Q: The target is the heterocyst frequency control protein PatD from Cyanophyceae: MSIDAFRQSYAALHQQLEQFQAIAVQDDPQWMRTSFARIQQDFQQIVQQFDAIDLPHPIPACQTEISKQLRLLGMDVMYLQAARLSTTADNRRSQLLDRVEMLKGFCETVLSAISAEPT

The starting nanobody is: QVQLVESGGGLVQTGGSLRLSCAASGRISRSATIGWFRQAPGKEREFVSSIFLAGGITFYANSVKGRFTISRDNAKNTVYLQMNSLKAEDTAVYYCAASRRFPYNYNDESSFAYWGQGTQVTVSS

Co-folded model of the target and the binder:
Amino acid sequence: MSIDAFRQSYAALHQQLEQFQAIAVQDDPQWMRTSFARIQQDFQQIVQQFDAIDLPHPIPACQTEISKQLRLLGMDVMYLQAARLSTTADNRRSQLLDRVEMLKGFCETVLSAISAEPT
Amino acid sequence: QVQLVESGGGLVQTGGSLRLSCAASGRISRSATIGWFRQAPGKEREFVSSIFLAGGITFYANSVKGRFTISRDNAKNTVYLQMNSLKAEDTAVYYCAASRRFPYNYNDESSFAYWGQGTQVTVSS
């Protein structure tokens, strides 16, 4: 297992979140569900593949928070798709997009921590 | 919309301790970052420490690791910077800052939208 593979996996996850963000703006329910499912699966694979590596702060804390926020993002997707009123849908889309931005930020924090390692 | 007020600065001898407080009024995003920056005379303002409100994840400049501790009291909407083992090099005006949203860069001034007025910390030899 290599640090390069770990970095590439997080870079890919970040790109998937950007793509999901674009899909959420277009309000395509089927594409949102498919994209979200892939994000969840890819994050689970990162955690499993690199579970044996002793990762430095802040990476383990970021991964714990990413796990929590992905569960909440799944709920955001369900609530947005269940909305009947345009004002309710707008509010739920705004909350969903804020959470995606937070998730991207955690991915970038992980990527920055890897690049800043002196050895 | 958000106002930040620092307190707890003052004069202290080398090896001493101070605790800075940053009280926030108004509504801070659940995804915001709150941080401390400092500016010594004749120098650029530099990052000291920050905390992501989501998850309570803390960050420190290398020059302060092991001596400074950032923490938050959720009940009081206040962030603290405990400064121990103070050195002359820590003499500066300390600023509290907050982002509008979770910044990609936890230590970049441009990611912070709200700034306090600063509090002076002076460490005498």

A: Every structure and binding outcome here is computed, and none is measured.

Q: With residues numbered sequentially along each chain, could Ile57Ser in the binder's CDR2 boost binding?

A: No, predicted binding falls sharply. Ile57 packs against the target's Ala61, Cys62 and Phe106, while the serine candidate has no reliable placement. A small polar side chain probably leaves this hydrophobic patch uncovered.

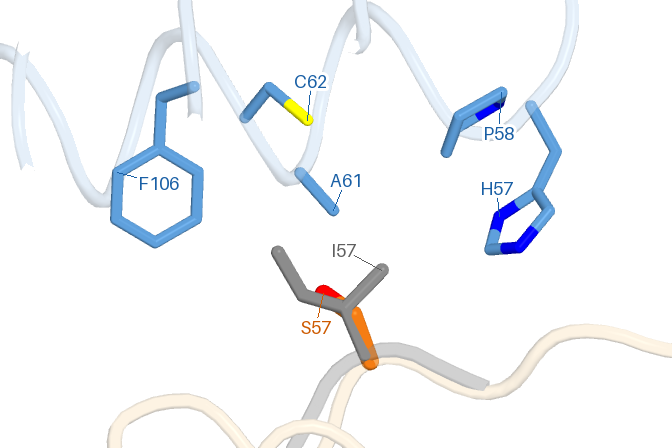
Ile57Ser overlaid on the earlier pose near target Ala61, Cys62 and Phe106, with the old side chain gray, the new one orange and target residues blue. Only one of the repeated predictions is pictured each time, with dashes for its possible hydrogen bonds; the description keeps to bonds found in a majority of the models.

Q: How does Ala54Asn, also in CDR2, change affinity?

A: It probably lowers it a great deal. Ala54 only grazes the target's Glu65, Met102 and Phe106, and with asparagine the binding position becomes uncertain. A larger, polar group may fit poorly beside that methionine and aromatic ring.

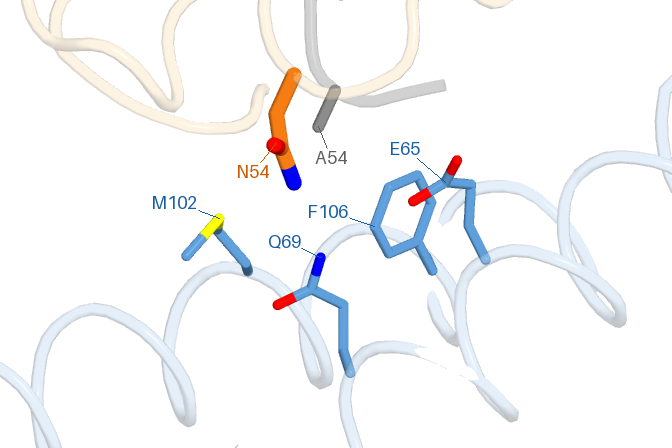
Ala54Asn with target Glu65, Met102 and Phe106.

Q: Does Ile57Leu reduce binding?

A: Yes, the predicted loss is large, and no dependable pose remains. Leucine is as big as isoleucine and similarly hydrophobic, but branches farther from the backbone. The target's Ala61, Cys62 and Phe106 therefore seem to select for shape as well as hydrophobicity.

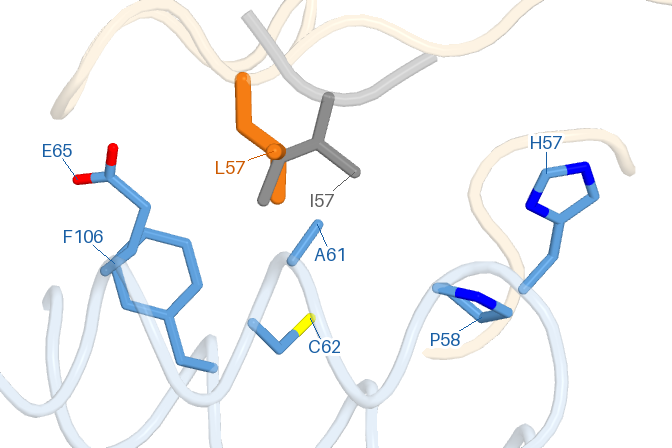
Ile57Leu with target Ala61, Cys62 and Phe106.

Q: Could Phe102Leu in CDR3 strengthen binding?

A: No, it likely weakens it greatly. The binder's Phe102 lies against the target's Met102, Gly105 and Phe106, whereas the leucine candidate cannot be placed with confidence. Glycine leaves a flat spot on a helix, which a ring plausibly covers better.

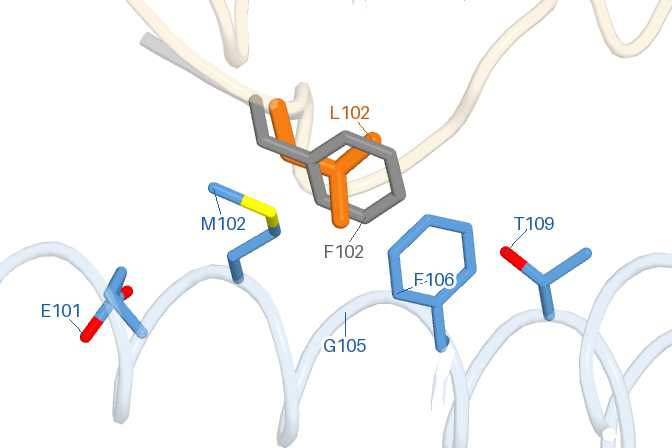
Phe102Leu overlaid on the earlier pose near target Met102, Gly105 and Phe106.

Q: What do Gly55Ala/Tyr104Phe, in CDR2 and CDR3, do to affinity?

A: They probably lower it. In the template, Gly55 brushes the target's Glu65, while Tyr104 hydrogen-bonds to the target's Glu101 and rests on its Lys104, Gly105 and Glu108. The candidate's pose is uncertain, and the added methyl, the missing hydroxyl or both could be responsible.

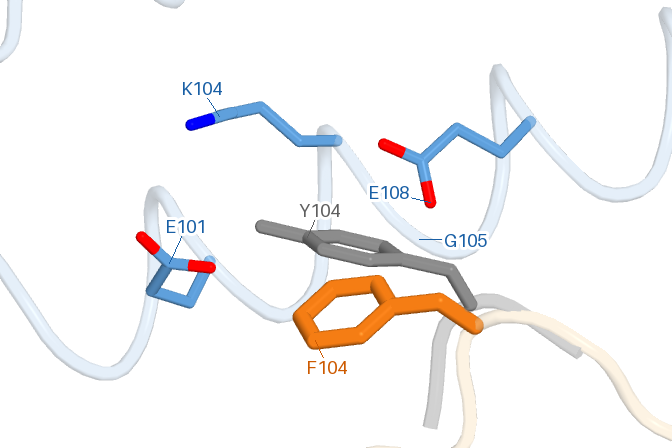
Tyr104Phe with target Glu101, Lys104, Gly105 and Glu108.

Q: Does Phe59Gln in CDR2 weaken binding?

A: Yes, predicted binding drops steeply. Phe59 packs against the target's Pro58 and Thr109, and glutamine yields no convincing arrangement. A flexible amide is probably a poor replacement for an aromatic face against proline.

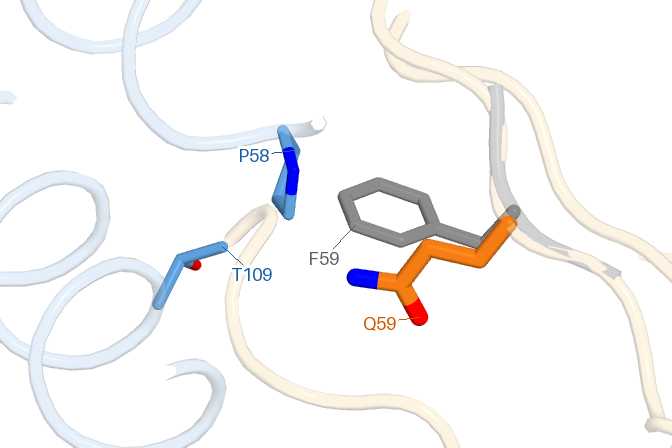
Phe59Gln overlaid on the earlier pose near target Pro58 and Thr109.

Q: Could Tyr104Thr boost binding?

A: Yes, it likely does, and this candidate becomes the template. Threonine gives up the tyrosine's hydrogen bond and packing, only skimming the target's Glu108, and the binder's Phe52 loses its contact with target Phe106. These losses do not explain the improvement.

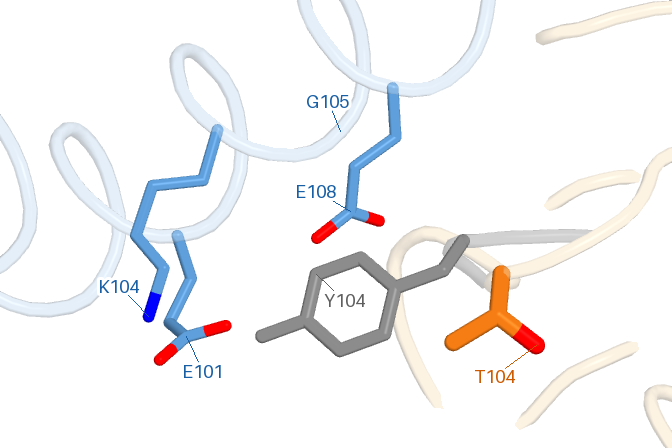
Tyr104Thr with target Glu101, Lys104, Gly105 and Glu108.

Q: How do Phe52Tyr/Pro103Leu, in CDR2 and CDR3, change affinity?

A: They probably raise it, and both enter the template. Tyr52 keeps the packing against target Thr109 and adds a hydrogen bond to it. Position 103 makes no lasting target contact with either residue. Elsewhere, the binder's Ser31 meets target Met102, and its Thr104 packs against and hydrogen-bonds to target Glu108. This candidate alone cannot show which substitution helps.

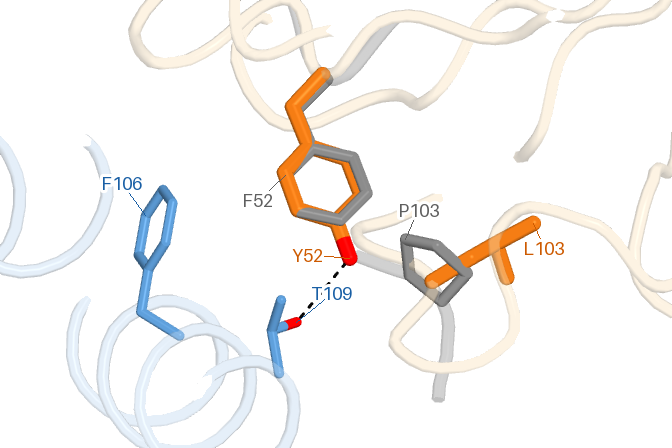
Phe52Tyr/Pro103Leu with target Phe106 and Thr109.

Q: Does Phe59Tyr reduce binding?

A: Yes, a large reduction is predicted. The template's Phe59 sits against the target's Pro58, and one extra hydroxyl leaves the pose in doubt. As with glutamine, the site may have no partner for a polar group.

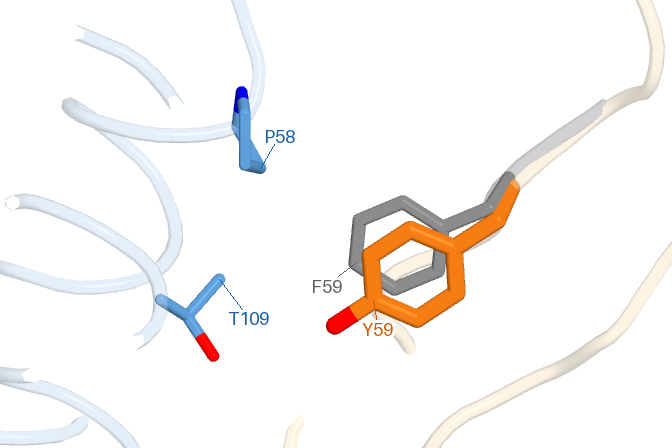
Phe59Tyr overlaid on the earlier pose near target Pro58 and Thr109.

Q: Could Gly55Phe improve binding?

A: No, it likely makes it much weaker. Glycine's light touch on the target's Glu65 gives way to an uncertain placement. There may be no room for a side chain, or CDR2 may need a backbone turn that glycine adopts most easily.

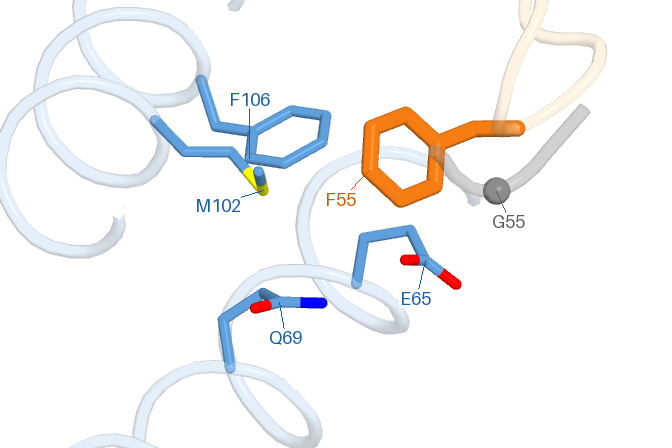
Gly55Phe with target Glu65, Gln69, Met102 and Phe106.

Q: How does Tyr52Lys affect affinity?

A: It probably lowers it severely. Tyr52 packs against and hydrogen-bonds to the target's Thr109, while the lysine candidate lacks a credible pose. Lysine can donate hydrogen bonds too, but it presumably misses the ring's packing and brings charge to an uncharged patch.

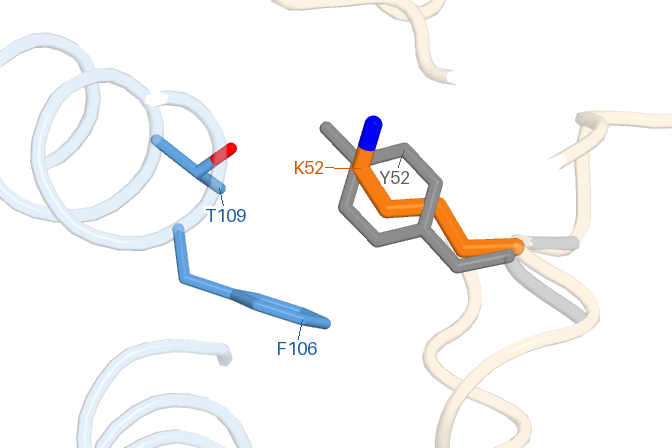
Tyr52Lys with target Phe106 and Thr109.

Q: Does Tyr52Phe weaken binding?

A: No, predicted binding holds about level, and the template keeps Tyr52. Phenylalanine still packs on target Thr109, without the hydrogen bond. The binder's Thr104 gains contact with target Gly105 but loses its hydrogen bond to Glu108, and binder Ser31 leaves target Met102. The ring seems to matter more than the hydroxyl, which points to Pro103Leu as the source of the earlier gain, perhaps through the shape of CDR3.

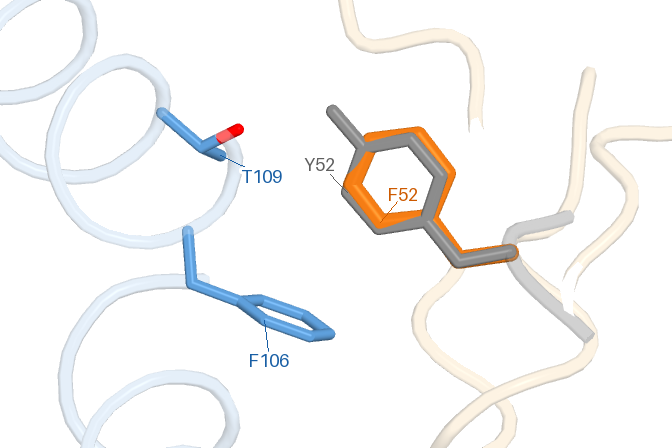
Tyr52Phe with target Phe106 and Thr109.

Q: Could Phe102Gly strengthen binding?

A: No, it likely reduces it sharply. The ring that covers the target's Gly105 and Phe106 is gone, and no trustworthy pose emerges. Together with the leucine candidate, this suggests that the site needs a broad aromatic surface.

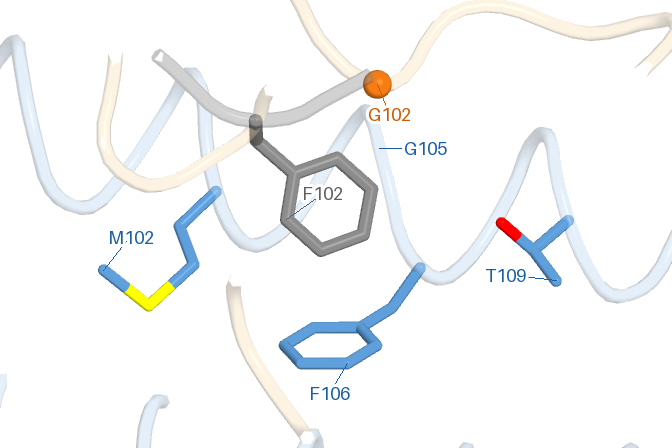
Phe102Gly with target Met102, Gly105 and Phe106.

Q: What does Ala54Lys do to affinity?

A: It probably lowers it substantially. The template's Ala54 packs against target Phe106, while lysine also reaches the target's Glu65 and Met102, though without a salt bridge. The binder's Phe59 regains target Thr109. The added contacts do not explain the loss, but as with asparagine, a larger polar residue may be costly to accommodate.

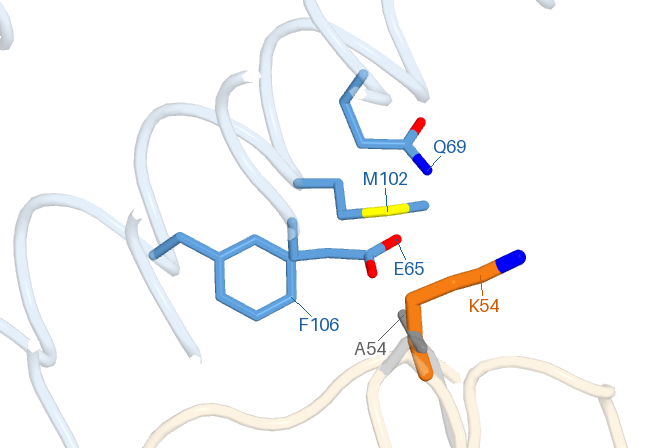
Ala54Lys with target Glu65, Met102 and Phe106.

Q: Does Gly55Lys reduce binding?

A: Yes, it is expected to reduce it greatly. Gly55 just reaches the target's Glu65, yet offering that acid a positive charge leaves the binder without a well-defined position. Every candidate with a side chain here fares worse, consistent with a need for glycine's small size or flexibility.

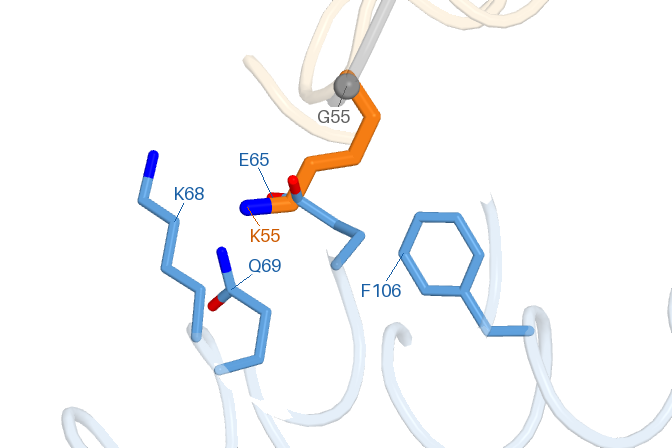
Gly55Lys overlaid on the earlier pose near target Glu65, Lys68 and Gln69.

Q: Could Thr104Tyr boost binding?

A: Yes, it likely does, and the substitution is kept. Threonine's hydrogen bond to target Glu108 goes, but the ring packs on both Gly105 and Glu108. The binder's Arg101 gains a salt bridge to target Asp98, its Phe102 reaches target Met102 and its Phe59 meets target Thr109, while its Ser31 loses Met102. Threonine is favored earlier, so the preference here apparently depends on positions 52 and 103, possibly through how CDR3 sits.

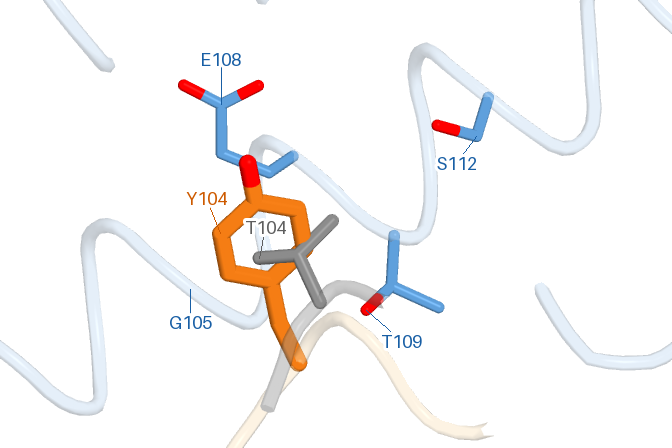
Thr104Tyr with target Gly105, Glu108 and Thr109.

Q: Which design is best overall?

A: That last candidate, which differs from the start only by Phe52Tyr/Pro103Leu. It is predicted to bind far better than the start, with moderate confidence in the modelled interface.

Its sequence is: QVQLVESGGGLVQTGGSLRLSCAASGRISRSATIGWFRQAPGKEREFVSSIYLAGGITFYANSVKGRFTISRDNAKNTVYLQMNSLKAEDTAVYYCAASRRFLYNYNDESSFAYWGQGTQVTVSS

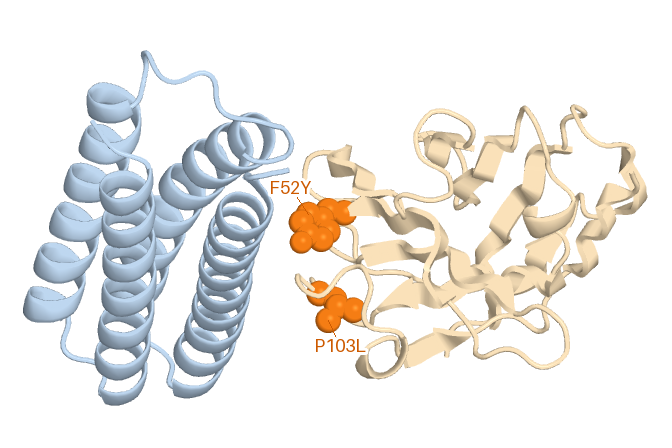
The final complex, with the target pale blue, the binder pale orange and the side chains that differ from the start as orange spheres.

Q: What does this target want from a binder?

A: The predictions favor closely fitted hydrophobic and aromatic side chains around the target's Phe106. In CDR2, that means Ile57 against target Ala61, Cys62 and Phe106, Phe59 against target Pro58 and Thr109, and tyrosine or phenylalanine at 52 against target Thr109. Ala54 and Gly55 are best left small.

In CDR3, they favor Phe102 over target Met102, Gly105 and Phe106, and Leu103 despite its lack of steady contact. With Tyr52 and Leu103 present, Tyr104 is preferred over target Gly105 and Glu108. The binder's Arg101 pairs with target Asp98, and its Thr58 makes a backbone hydrogen bond to target His57, though neither is tested by substitution.

The predictions argue against bulk at binder positions 54 and 55, lysine at 52, polar groups at 57 and 59, and loss of the ring at 102. Even swaps as mild as Ile57Leu and Phe59Tyr carry a large predicted cost.